Student: The target is an ester cyclase from Chlamydiia bacterium: MRKILSLLLLACASLCANEIEQTATSIFTPQGADVVNDNKLIVQRYYKAFQENNTSELLKTLTPKYGVVNANAIYDSSFYLHPSMSKNQKVRCEAMHKAFPDLSLQIIELIAEKNRVFAYVAYSGTQKGPFLGIEPTGKPIQIRQFAIFSIQNNRIVHITEMDNEFSVMEQLGYVLLK

The starting minibinder is: MKKLKKLIRKRFKKKLKQMMELVESMGLSEDKQKAAKKLLKKMEEGFNELVDSDDFLLGDFPLPFFLNR

The two are predicted to dock like this:
Amino acid sequence: MRKILSLLLLACASLCANEIEQTATSIFTPQGADVVNDNKLIVQRYYKAFQENNTSELLKTLTPKYGVVNANAIYDSSFYLHPSMSKNQKVRCEAMHKAFPDLSLQIIELIAEKNRVFAYVAYSGTQKGPFLGIEPTGKPIQIRQFAIFSIQNNRIVHITEMDNEFSVMEQLGYVLLK
Amino acid sequence: MKKLKKLIRKRFKKKLKQMMELVESMGLSEDKQKAAKKLLKKMEEGFNELVDSDDFLLGDFPLPFFLNR
């Protein structure tokens, strides 16, 4: 009785302490406390993978047949032939990192409701490769972009994007004619 | 050049309107919708300042994509 009961109580107390510690860790982990909307998390994974040039993880955030629509003012269909503007997000991510090897991405704002996420982001880097048909300038560039993501089954199905294209052209040394 | 600026303004206004309509369709609370629209309006202000500048020049920006290429 006493020896067997003491061993069982010690084993039980050890298991309870482990379960309590695991439960407490789970309760207070940033993921459990900060996950208010799973759709925000999916968009954060997309941008993290993009910043890291991790195209395998990038593609995991997207459906196989995702859509992209660009809302820039000077857009036409040949604009997508520039790899840095490709609708193929793997191609775009690789091209952006070739243009800006020091690429850094800041999520300035994420606003989510239902199956959609509005994102405001800044891409920053030094242009050391071709970008938008422009040979390397060596200049620091900041691109500000709005994107609206539509998400289904924990994957991005559509992106509508718009950036400060004319400010970007000015930073690259191009200004539109008056 | 006035023709090109008019086209660029018309296209930007249309695209900004489309983005504003998408924001409205998200079903955001009033505060969230105001925040998103304020950010889009800041982009419009930056566009207008640049396009209205006397120093606004059209260089060799992706020429195949412009009018009359």

Tutor: Every structure and effect on binding here is a computed, presumably reasonable guess, not a measurement.

Student: What happens when the binder takes A36K and F65L?

Tutor: Predicted affinity is much lower, so the starting design stays the parent sequence. A36, in the binder's second helix, rests against target F118, while loop residue F65 touches target F79. The mutant has no reliable placement on the target. A long, charged lysine may not fit where alanine meets an aromatic ring, but either mutation could be responsible.

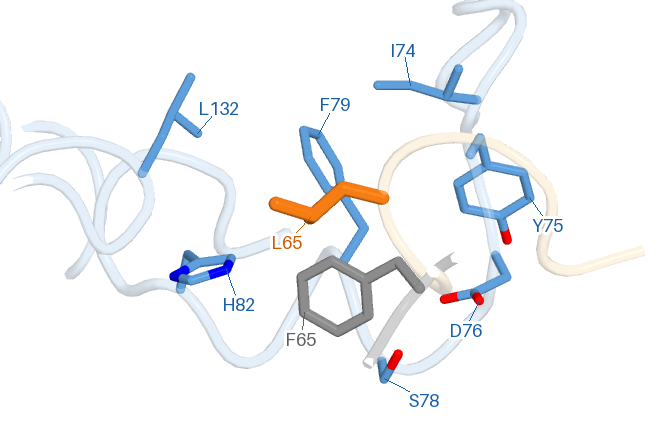
F65L near target I74, Y75 and F79, with the variant overlaid on the earlier pose, the old side chain gray, the new one orange and target residues blue. Each close-up shows one of several predicted models, with close polar atoms joined by dashes; a bond that most other predictions lack is treated as absent in the text.

Student: What about G46E, in the second helix?

Tutor: It raises predicted affinity and joins the parent sequence. Glycine makes no lasting contact, whereas glutamate forms a salt bridge with target R144. That charge pairing is a plausible cause, and glutamate also suits a helix better than glycine does. Other contacts shift too, with binder K15 gaining a hydrogen bond to target N72.

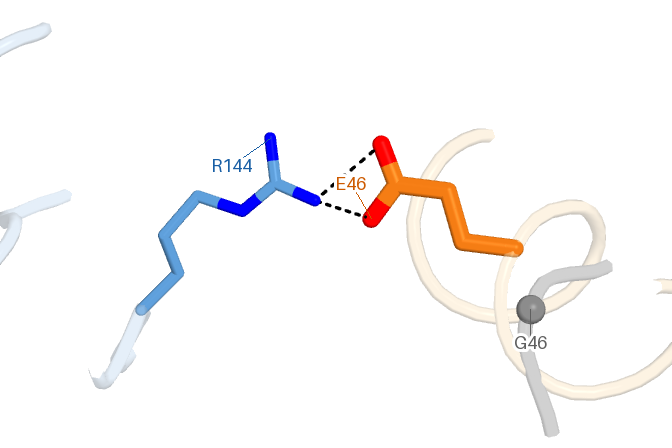
G46E beside target R144.

Student: And L16V with S53Y?

Tutor: Predicted affinity falls sharply, and neither is kept. In the first helix, valine touches target M162 just as leucine does. Position 53, in the second helix, has no regular partner before or after. Binder K15 and S25 lose hydrogen bonds to the target, so perhaps the shorter, beta-branched valine unsettles the first helix, though it is not tested alone.

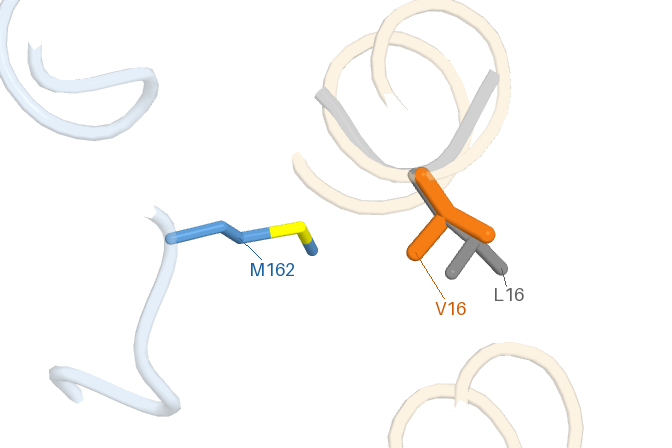
L16V beside target M162.

Student: How does S53Y fare with F47H?

Tutor: This pair gives higher predicted affinity, and both enter the parent sequence. In the second helix, F47 touches target N164 and F166, while histidine retains only F166. Nearby, binder V51 gains contact with target F166, and binder M43 with target R144. The smaller ring may let its neighbors settle closer. Y53 still has no steady partner, but its contribution cannot be separated out.

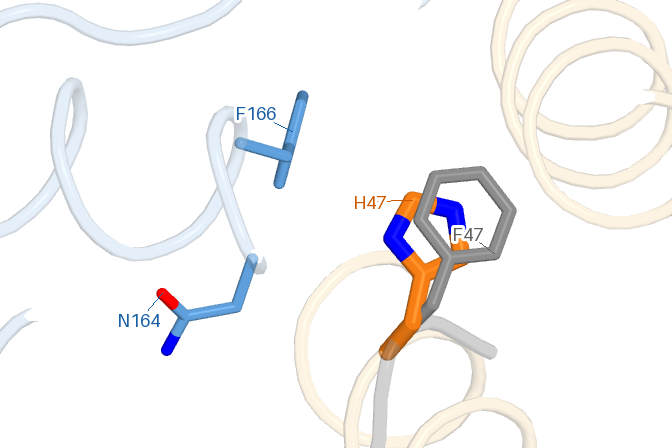
F47H with target N164 and F166.

Student: What does V51I do?

Tutor: Predicted affinity is lower, so valine stays. Both side chains lie against target F166, and binder M43 picks up target D163. The extra carbon might crowd this spot, but the contacts offer no clear explanation.

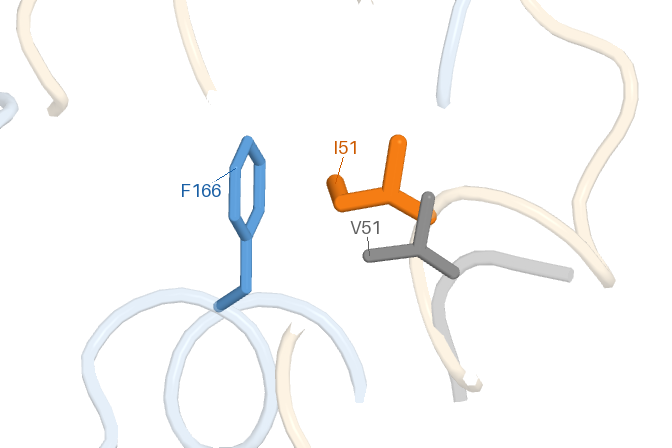
V51I beside target F166.

Student: What about F56L and D60G, in the loop after the second helix?

Tutor: Predicted affinity is essentially unchanged, and the parent sequence stands. F56 contacts target F166, whereas leucine contacts target V175. Position 60 only grazes target Y174 either way. Neither original side chain seems essential, unless the two effects cancel.

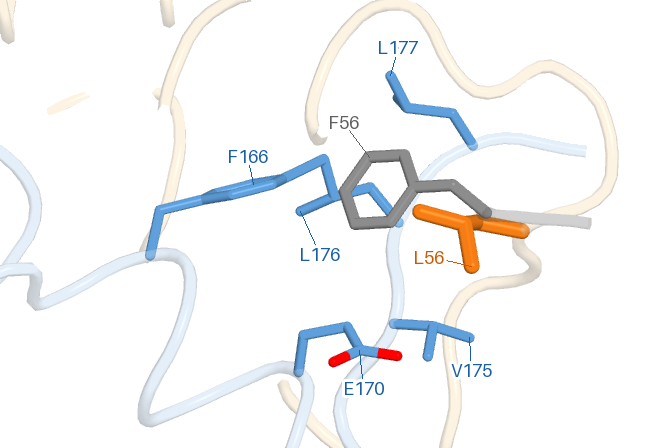
F56L among target F166, V175 and L176.

Student: And L50I with D60T?

Tutor: The design has much lower predicted affinity and is set aside. L50, in the second helix, reaches target F166, S167 and E170, but isoleucine misses E170. Binder M43 also loses target R144 while gaining M162 and D163. Position 60 stays peripheral, brushing target V175 instead of Y174. Leucine's shape may fit this target helix better, although D60T could also matter.

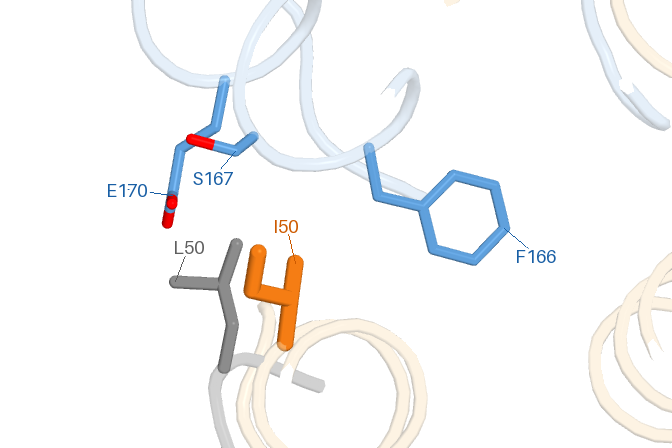
L50I against target F166, S167 and E170.

Student: What does R69T do at the binder's C-terminus?

Tutor: It lowers predicted affinity greatly, so arginine stays. Neither residue holds a persistent contact with the target. The mutation removes a positive charge, but the contacts leave the drop unexplained.

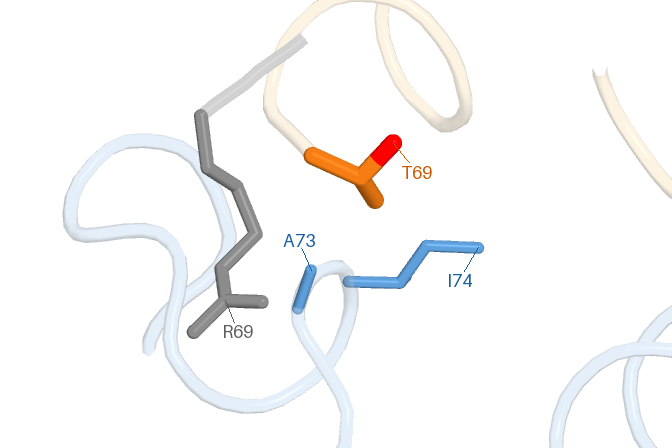
R69T with target A73 and I74, the old binder overlaid on the new pose.

Student: How about L28Y and H47Y?

Tutor: Predicted affinity is far lower, and both are discarded. L28, in the loop between the helices, lies against target I111 and E113, and H47 against target F166. With both tyrosines, the binder's position becomes uncertain, so no new contacts can be trusted. Extra bulk at either site could be the trouble.

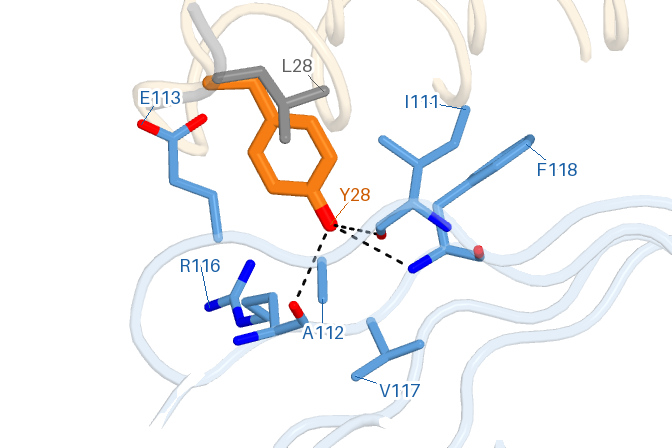
L28Y near target I111, E113 and F118.

Student: What comes of M43D with L58I?

Tutor: A large drop in predicted affinity leaves the parent sequence as it is. M43, in the second helix, spans target Y120, R144, F146 and N164. Aspartate hydrogen-bonds to Y120 and still touches F146, but loses the others. Binder L16, L39 and L50 also lose contacts, while loop position 58 remains marginal. Burying a short, charged side chain among aromatic rings probably costs more than the hydrogen bond returns, though L58I may contribute.

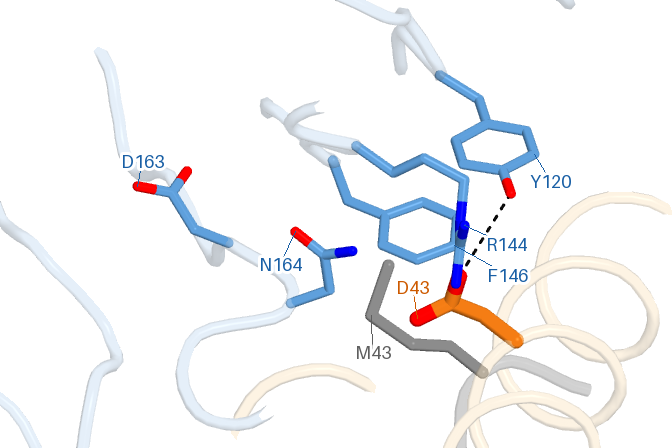
M43D among target Y120, R144, F146 and N164.

Student: And L28Q with L58T?

Tutor: Here predicted affinity is much lower, and neither mutation carries forward. The parent's L28 contacts target I111 and E113, while L58 merely skims target V175, L177 and K178. The mutant cannot be placed with confidence. Losing nonpolar contact with I111 could explain this and the L28Y result, but both designs carry another mutation.

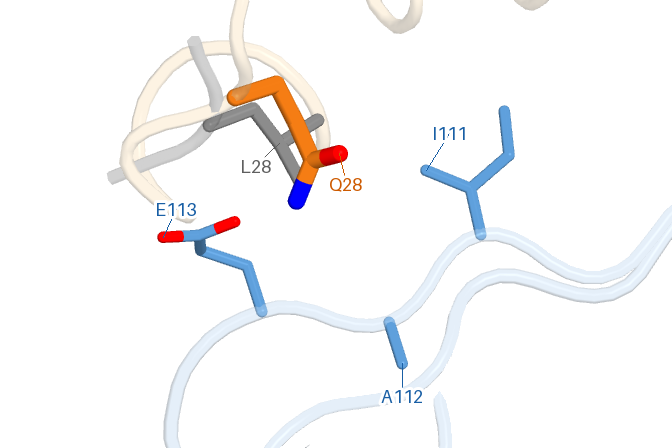
L28Q near target I111, A112 and E113.

Student: What about E46W with G59N?

Tutor: Predicted affinity drops steeply, so both are left out. Tryptophan lies against target R144 but cannot form glutamate's salt bridge. Loop position 59 only brushes target V175 before and after. Together with G46E, this suggests that charge matters more than bulk at 46, although replacing G59 may also restrict the loop.

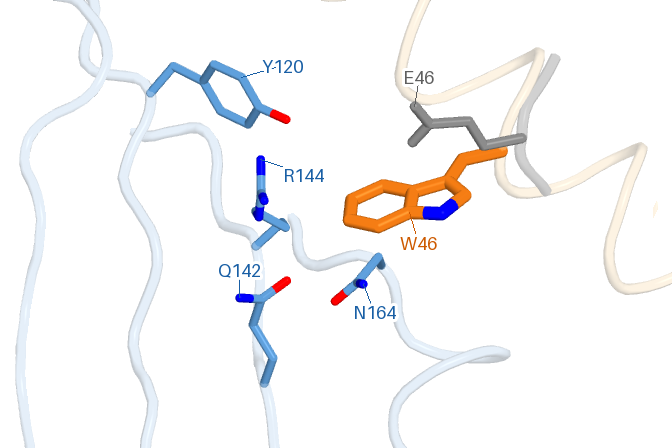
E46W with target Y120, R144 and N164.

Student: How does M26L fare, in the first helix?

Tutor: Predicted affinity is lower, and methionine stays. M26 reaches target R116, V117, F118 and I148, while leucine keeps only R116 and F118. Binder G27 and L28 gain contacts with target K114, but binder S25 and K32 lose their hydrogen bonds to target R116 and A112, and L28 leaves target I111. Methionine's long, flexible chain probably fits these strands better.

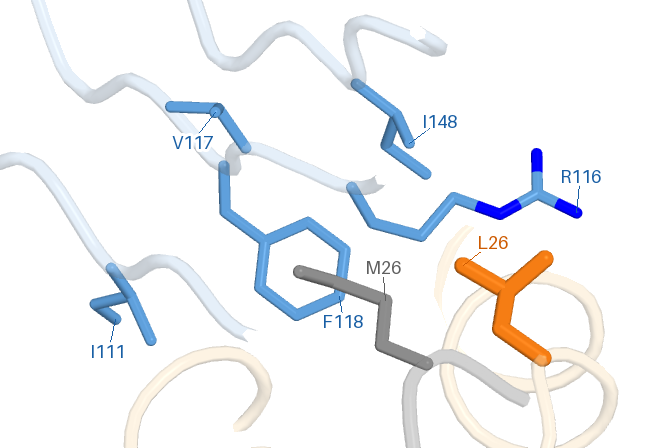
M26L among target R116, V117, F118 and I148.

Student: What does F56N do?

Tutor: Predicted affinity holds about level, and the parent sequence is retained. Like leucine earlier, asparagine contacts target V175 instead of F166. Since even a small polar residue serves, the ring at 56 seems dispensable.

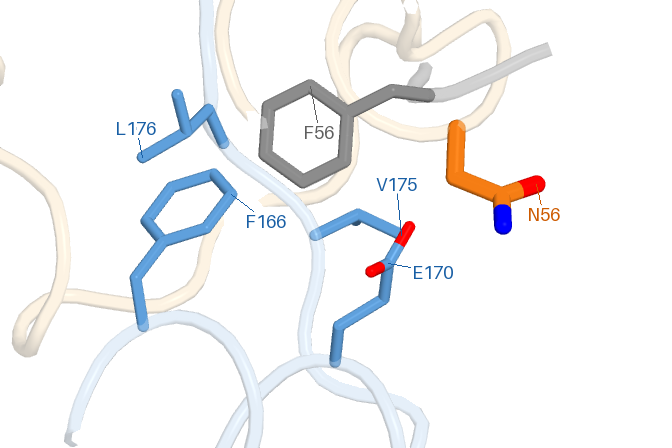
F56N among target F166, V175 and L176.

Student: And Q18K with A35K?

Tutor: Predicted affinity is higher, and both join the parent sequence. In the second helix, A35 scarcely reaches target I111, whereas lysine lies along I111 and E109 and forms a salt bridge with E109. Position 18, in the first helix, trades a faint contact with target A71 for one with V69. Binder R11 and K15 also gain contacts with target Y75 and I74, respectively. The salt bridge is an appealing explanation, but neither mutation is tested alone.

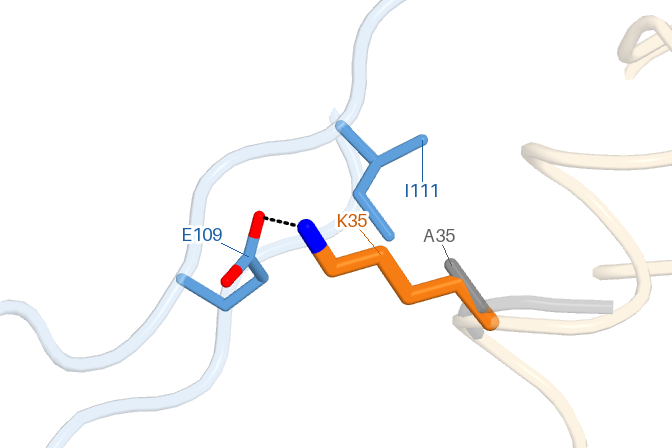
A35K beside target E109 and I111.

Student: Which design is best overall?

Tutor: The one carrying Q18K, A35K, G46E, F47H and S53Y, with a confidently modelled interface and much higher predicted affinity than the start. Its sequence is: MKKLKKLIRKRFKKKLKKMMELVESMGLSEDKQKKAKKLLKKMEEEHNELVDYDDFLLGDFPLPFFLNR

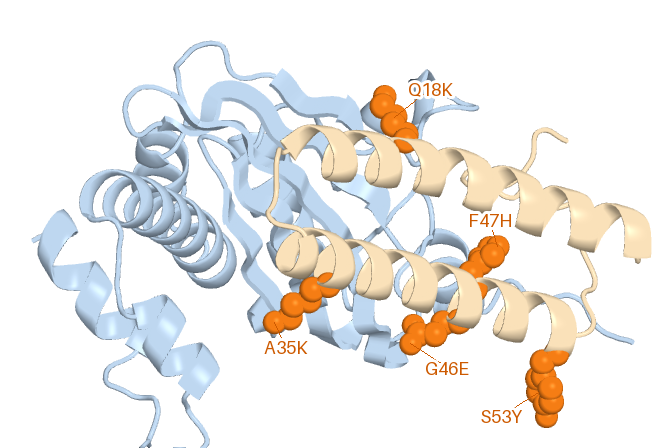
The final complex, with the target pale blue, the binder pale orange and side chains that differ from the start as orange spheres.

Student: So what does this target want from a binder?

Tutor: The predictions favor a nonpolar core over the target's strands. Binder F12, L16, M19, L22, V23, M26, A36, L39, L40 and M43 cover a surface including target F118, F146, I148 and M162, with binder L28 against target I111. Binder I8, H47, L50 and V51 gather around target F166, and the tail's F65 and F66 meet target M169. Shape appears to matter: methionine is preferred to leucine at 26, and valine to isoleucine at 51.

Around that core, the predictions favor complementary charges. Binder E46 pairs with target R144 and has the clearest support, while binder K35, K32 and K15 pair with target E109, E113 and E165, respectively. Position 56 tolerates varied side chains, yet R69 is worth keeping despite having no steady partner.

On the weaker evidence of paired mutations, the predictions discourage charge at 36 or 43, beta-branching at 16 or 50, tyrosine or glutamine at 28, and giving up the negative charge at 46.